Designing a helical minibinder against KhpA

The chemical problem at this site is how to cover a greasy surface that has charges around its edge. The target is KhpA, a bacterial RNA-binding protein. Its helices present leucines, valines and small alanines, which invite hydrophobic side chains, while nearby arginines, lysines and aspartates need either water or a polar partner.

The target sequence: MADQVEDIVSLVESVVVPLIDYPDEFEIVGNETDGTLLVEMRVNPEDAGKVIGRQGRVIKAIRTLARAAASRANMHVEVELLD

The starting binder, 94 residues long: PSAKEKLLEILKKFLSPKEFLEMKKLIDVIIYAAKDGMSLEDVELLAELFVEIFENFLKKNGHPSSSSEVSEEVKEIFKKFLEKVLRKRDEEHQ

Every structure and outcome here comes from prediction, so effects on binding are informed guesses that nobody has measured.

At the start, the binder's second helix sets Val29 against the target's Leu11, Ile30 against Leu65, and Tyr32 and Asp36 against Arg72. Its third helix runs from the target's Thr64 and Ala61 toward Pro18 and Leu19. Each design is made from the best design so far and compared with it.

1. We change aspartate 36 to lysine, and the design ranks about the same. The aspartate lies against the target's Arg72, whereas the lysine finds no lasting partner. Elsewhere, binder Leu26 and Val29 reach the target's Leu65, while Ile30 leaves it and Asn56 loses its hydrogen bond. These gains and losses may cancel. The starting design stays.

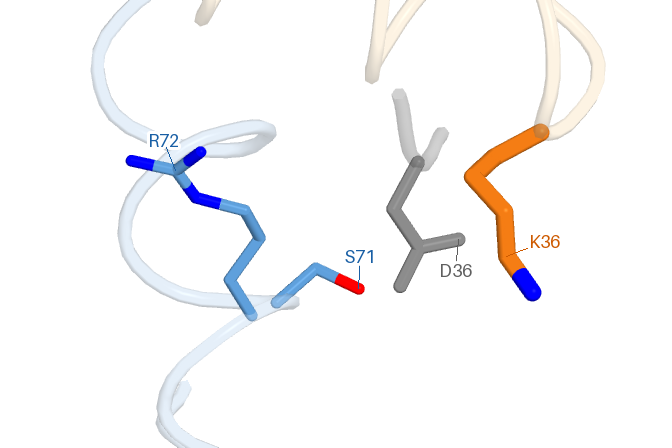
Aspartate 36 to lysine near the target's Ser71 and Arg72, with the old side chain gray, the new one orange and target residues blue. Only one of the repeated predictions is pictured each time, with dashes for its possible hydrogen bonds; a bond that most other predictions lack is treated as absent in the text.

2. Leucine 45 to tryptophan ranks far lower. Both side chains rest against the target's Arg57, Lys60 and Ala61, so the contacts alone do not explain the drop. One possibility is that the broad, rigid indole ring cannot fit where leucine does without disturbing how the helices meet. Leucine stays.

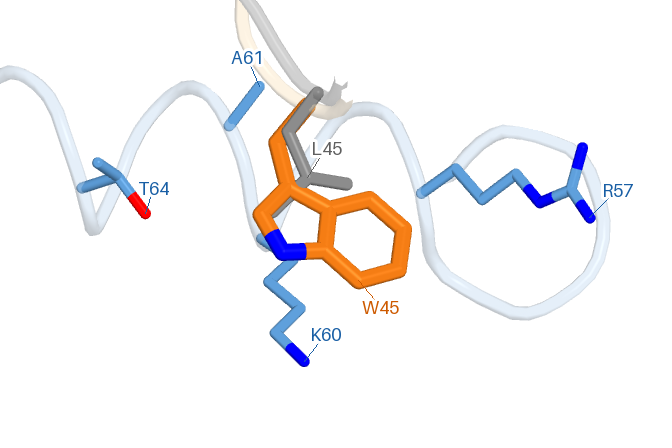
Leucine 45 to tryptophan, with the target's Arg57, Lys60, Ala61 and Thr64.

3. With glutamate 48 to lysine, the ranking hardly moves. The salt bridge to the target's Arg57 disappears, and the lysine settles on nothing else. Other contacts shuffle: binder Leu26 picks up the target's Val15 and Leu65, for instance, while Ile53 leaves Leu19. In this setting the salt bridge seems dispensable, though we keep the glutamate.

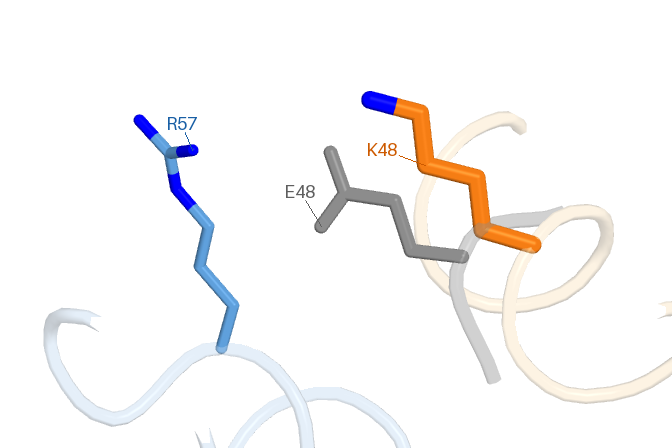
Glutamate 48 to lysine beside the target's Arg57.

4. Lysine 35 to arginine leaves the design level with the best so far. Either side chain only grazes the target's Arg72. The charge is conserved and no new interaction forms, which probably accounts for the tie. The change is set aside.

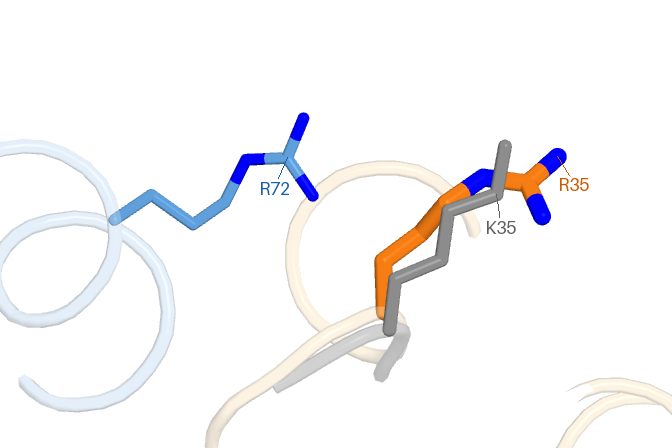
Lysine 35 to arginine beside the target's Arg72.

5. Next is valine 29 to leucine, which ranks much as before. The leucine meets the target's Leu11 just as the valine does, and binder Lys35 draws closer to Arg72. This hydrophobic contact apparently accommodates an extra carbon without profiting from it, and valine remains.

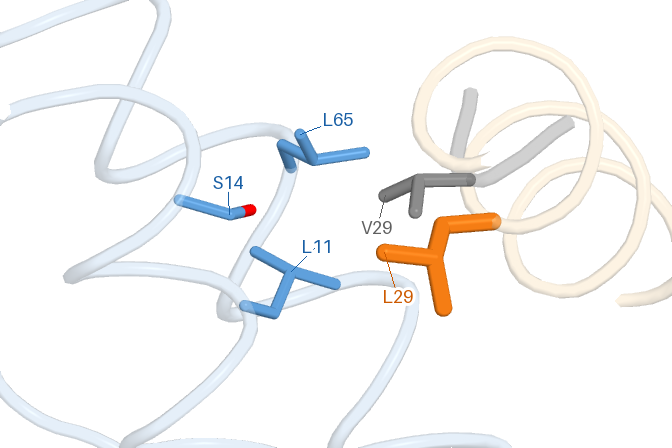
Valine 29 to leucine, with the target's Leu11, Ser14 and Leu65.

6. Leucine 46 to isoleucine ranks higher. The leucine touches the target's Ala61; the isoleucine keeps that contact and extends it to Thr64 and Leu65. Binder Tyr32 also gains the target's Ala69. The two side chains are isomers, so shape is the likely explanation: branching nearer the backbone seems to spread this one more fully over the target helix. This becomes the best design so far, and Ile46 is carried forward.

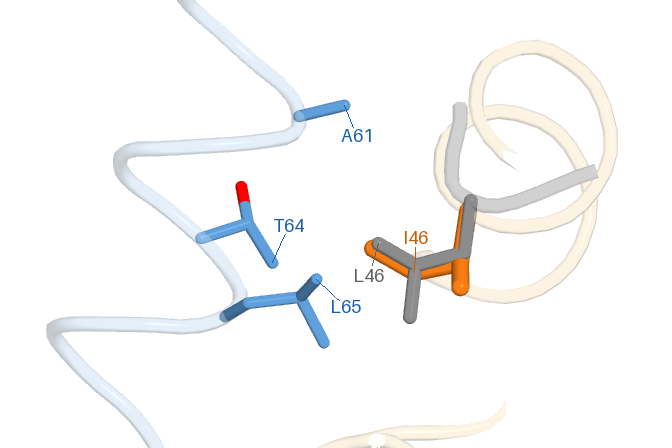
Leucine 46 to isoleucine, with the target's Ala61, Thr64 and Leu65.

7. Changing lysine 88 to alanine makes no real difference to the ranking. This position is on the binder's fourth helix, and neither residue has a lasting contact with the target. Removing a charge away from the interface would be expected to matter little. The lysine stays.

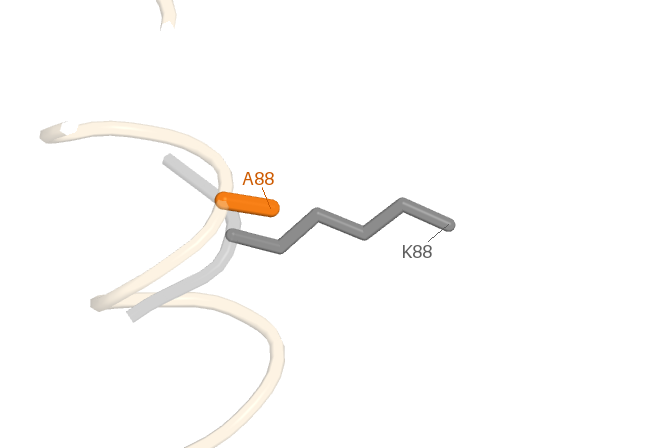
Lysine 88 to alanine, with no target residue near enough to be drawn.

8. Glutamate 48 to tyrosine comes out about even. The salt bridge with the target's Arg57 gives way to a tyrosine lying against that same arginine. Aromatic rings are good neighbors for arginine, so one modest interaction may simply replace another. The change is not kept.

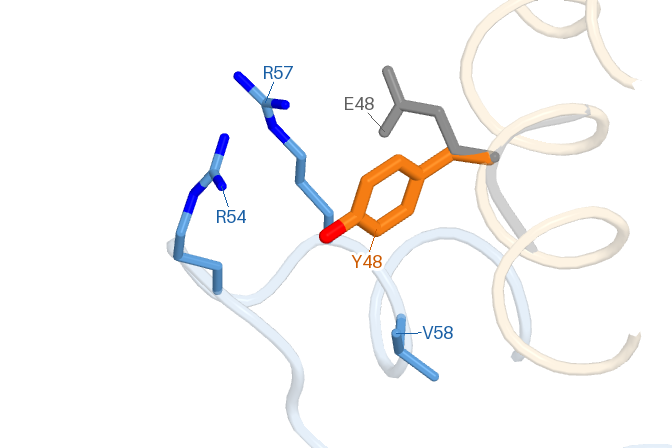
Glutamate 48 to tyrosine, with the target's Arg54, Arg57 and Val58.

9. Glutamate 48 to lysine, now alongside Ile46, ranks lower. This time the lysine sits close to the target's Arg57, putting like charges together where there was a salt bridge. Binder Asp36 gains a salt bridge to the target's Arg72, while Tyr32 loses its backbone hydrogen bond there. Repulsion is a plausible cause, since in design 3 the lysine has no steady contact with Arg57 and costs nothing evident. We keep glutamate.

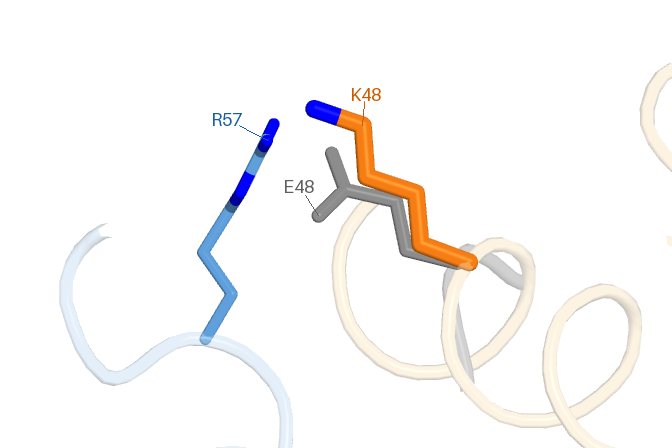
Glutamate 48 to lysine in the Ile46 binder, beside the target's Arg57.

10. For leucine 49 to isoleucine, the design ranks far lower. The leucine sits against the target's Val15 and Ala61, and the isoleucine keeps both and adds Val58, so lost contacts cannot be the reason. Perhaps branching near the backbone crowds this spot or strains the helix. The same swap that helps at position 46 is costly one turn away, and Leu49 stays.

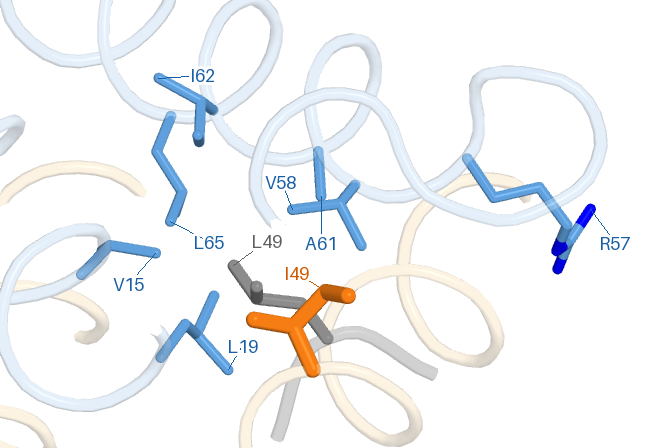
Leucine 49 to isoleucine among the target's Val15, Leu19, Val58, Ala61, Ile62 and Leu65.

11. Asparagine 56 to arginine ranks about the same. The asparagine hydrogen-bonds to the backbone of the target's Pro18. The arginine keeps that bond, also bonds to and lies along Leu19 and Ile20, and forms a salt bridge with Asp21. However, it approaches the target's positive Lys50. That repulsion, and the cost of immobilizing a long side chain, may offset the gains. Asparagine remains.

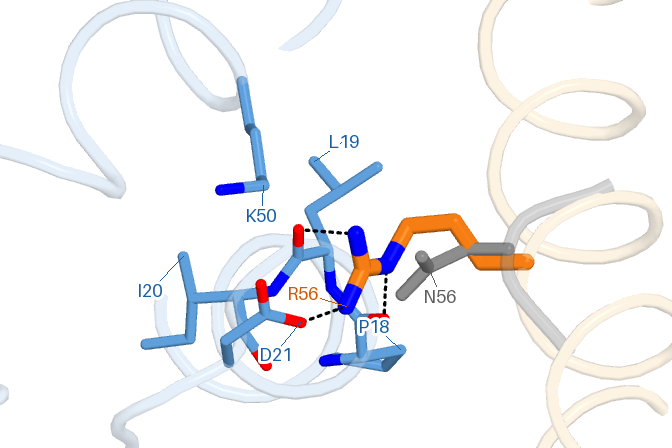
Asparagine 56 to arginine, with the target's Pro18, Leu19, Ile20, Asp21 and Lys50.

12. Tyrosine 32 to phenylalanine neither raises nor lowers the ranking appreciably. The ring still lies against the target's Arg72, and the backbone still hydrogen-bonds to it. Contact with the target's Ala69 is lost, while binder Asp36 forms a salt bridge with Arg72. The hydroxyl seems to contribute little in this design, but tyrosine stays.

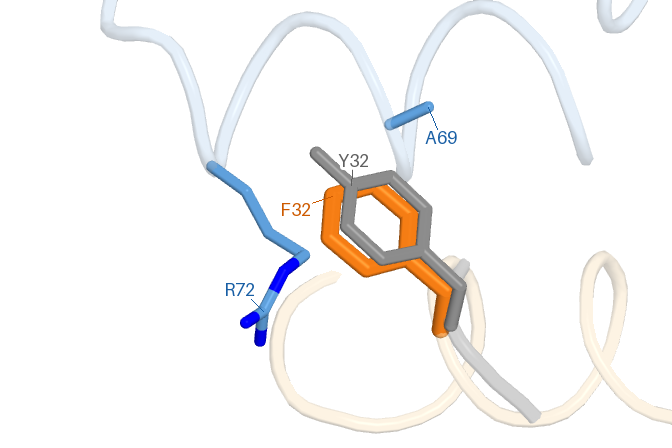
Tyrosine 32 to phenylalanine, with the target's Ala69 and Arg72.

13. With asparagine 56 to alanine, the design holds its rank. The hydrogen bond to the target's Pro18 goes, and the methyl group only brushes Pro18 and Leu19. Binder Ala33 gains the target's Ala68 and Leu49 gains Ile62, while Ile46 slips off Leu65. Since neither adding nor removing polar contacts matters much, position 56 probably carries little of the load. We leave it unchanged.

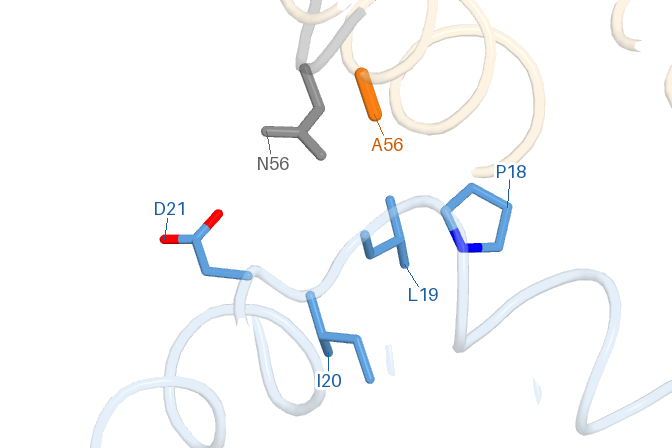
Asparagine 56 to alanine, with the target's Pro18, Leu19, Ile20 and Asp21.

14. Glutamate 52 to aspartate ranks alongside the best design so far. Both acids make only glancing contact with the target's Leu19 and Val58. Shortening the side chain keeps its charge and presumably removes little that matters, so glutamate stays.

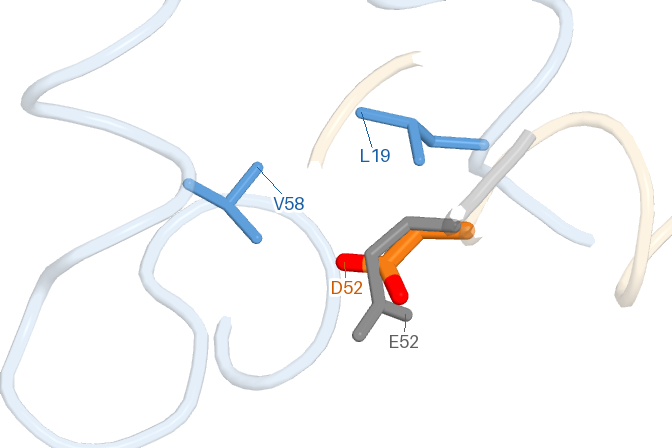
Glutamate 52 to aspartate, with the target's Leu19 and Val58.

15. When we change glutamate 48 to leucine, the ranking is essentially unchanged. Leucine leans on the target's Arg57 in place of the salt bridge. Binder Ala33 and Met38 reach the target's Ala68, Asp36 pairs with Arg72, and Ile46 loses Ala61. As with tyrosine, an uncharged neighbor seems to suit Arg57 about as well as an acid. The change is not carried forward.

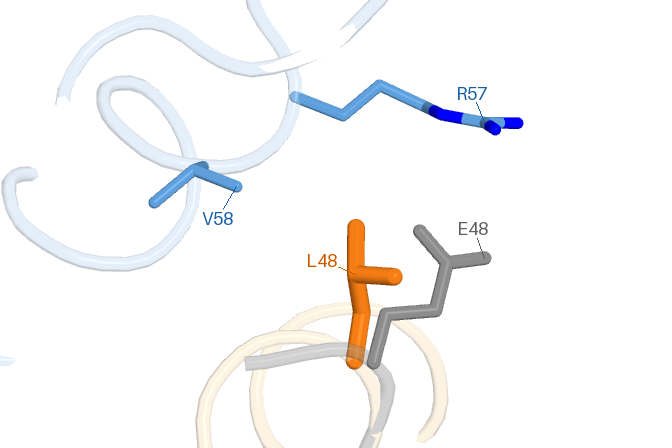
Glutamate 48 to leucine, with the target's Arg57 and Val58.

16. Aspartate 36 to lysine, now alongside Ile46, ranks higher. The residue leaves the target's Arg72 to lie against Ala69, and its backbone hydrogen-bonds to Ser71. Binder Tyr32 also lets go of Arg72. The gain may come from a better seating at the end of this target helix, since no new salt bridge forms. In design 1 the same lysine finds no partner, which suggests that its benefit depends on Ile46. The best design so far now carries both changes.

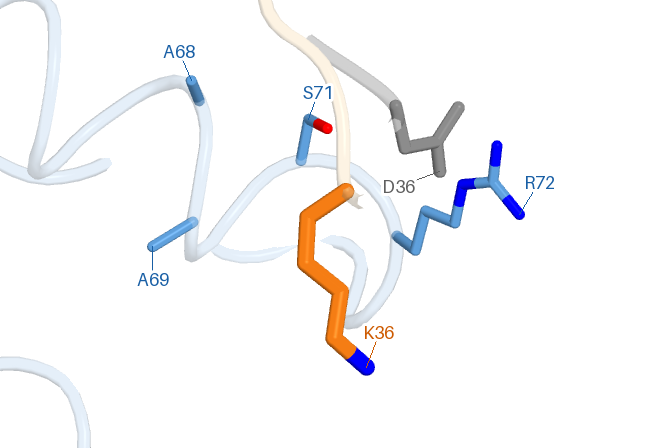
Aspartate 36 to lysine in the Ile46 binder, with the target's Ala68, Ala69, Ser71 and Arg72.

17. Asparagine 56 to serine produces a near tie. The smaller side chain preserves the hydrogen bond to the backbone of the target's Pro18. Binder Glu52 shifts from the target's Leu19 to Val58, and Ile53 gains Val15. This again suggests a permissive position, and asparagine stays.

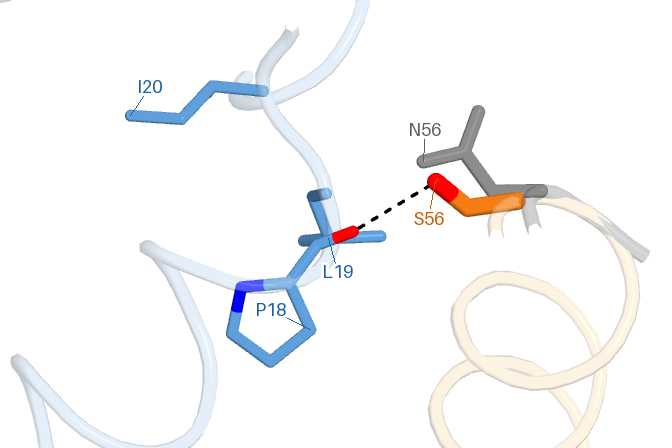
Asparagine 56 to serine, with the target's Pro18, Leu19 and Ile20.

18. Lysine 36 to arginine ranks about the same. The arginine keeps the contact with the target's Ala69 and adds a hydrogen bond to that residue's backbone, while its own backbone bonds to Arg72 instead of Ser71. Either long, basic side chain appears able to fill this role. Lysine is retained.

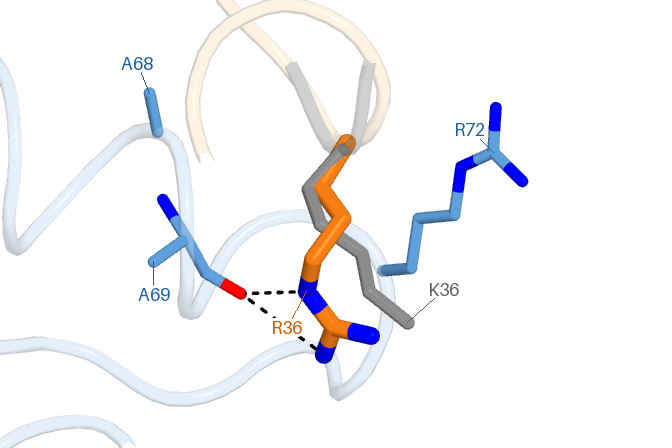
Lysine 36 to arginine, with the target's Ala68, Ala69 and Arg72.

The best design overall is design 16, which combines leucine 46 to isoleucine with aspartate 36 to lysine. It ranks higher than the start, and its interface is predicted with confidence.

Its sequence: PSAKEKLLEILKKFLSPKEFLEMKKLIDVIIYAAKKGMSLEDVELIAELFVEIFENFLKKNGHPSSSSEVSEEVKEIFKKFLEKVLRKRDEEHQ

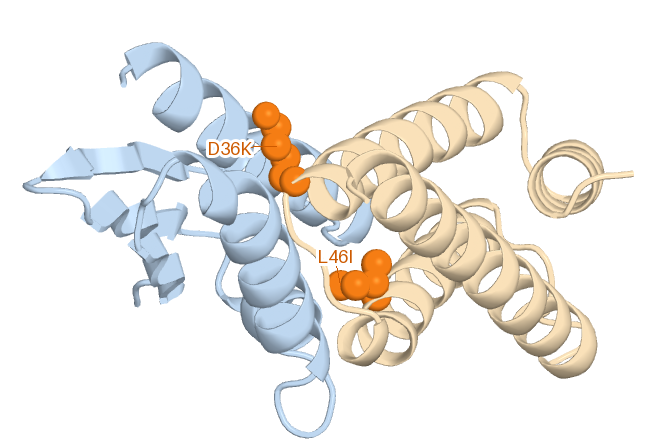
The final complex, with the target pale blue, the binder pale orange and the side chains that differ from the start as orange spheres.

So what does this target want? The predictions favor a carefully shaped aliphatic center on the binder's third helix: leucine at 45 against the target's Arg57, Lys60 and Ala61, isoleucine at 46 across Ala61, Thr64 and Leu65, and leucine at 49 against Val15 and Ala61. Binder Ile53 and Phe57 extend the hydrophobic cover to the target's Pro18, and Ile30 and Ala33 meet Leu65, although none of these is varied here. At binder position 29, valine or leucine serves against the target's Leu11.

Around the edge, the predictions favor lysine or arginine at binder position 36, against the target's Ala69, once Ile46 is present. Position 48 accepts an acid, an aromatic ring or a leucine beside the target's Arg57. Position 56 takes small or long side chains, and conservative changes at 32, 35 and 52 matter little.

What the predictions disfavor is the bulk of tryptophan at 45, the branching of isoleucine at 49, and a lysine at 48 that ends up near the target's Arg57. For predicted binding at this site, the fit of the central side chains seems to count for more than added polar contacts at the rim.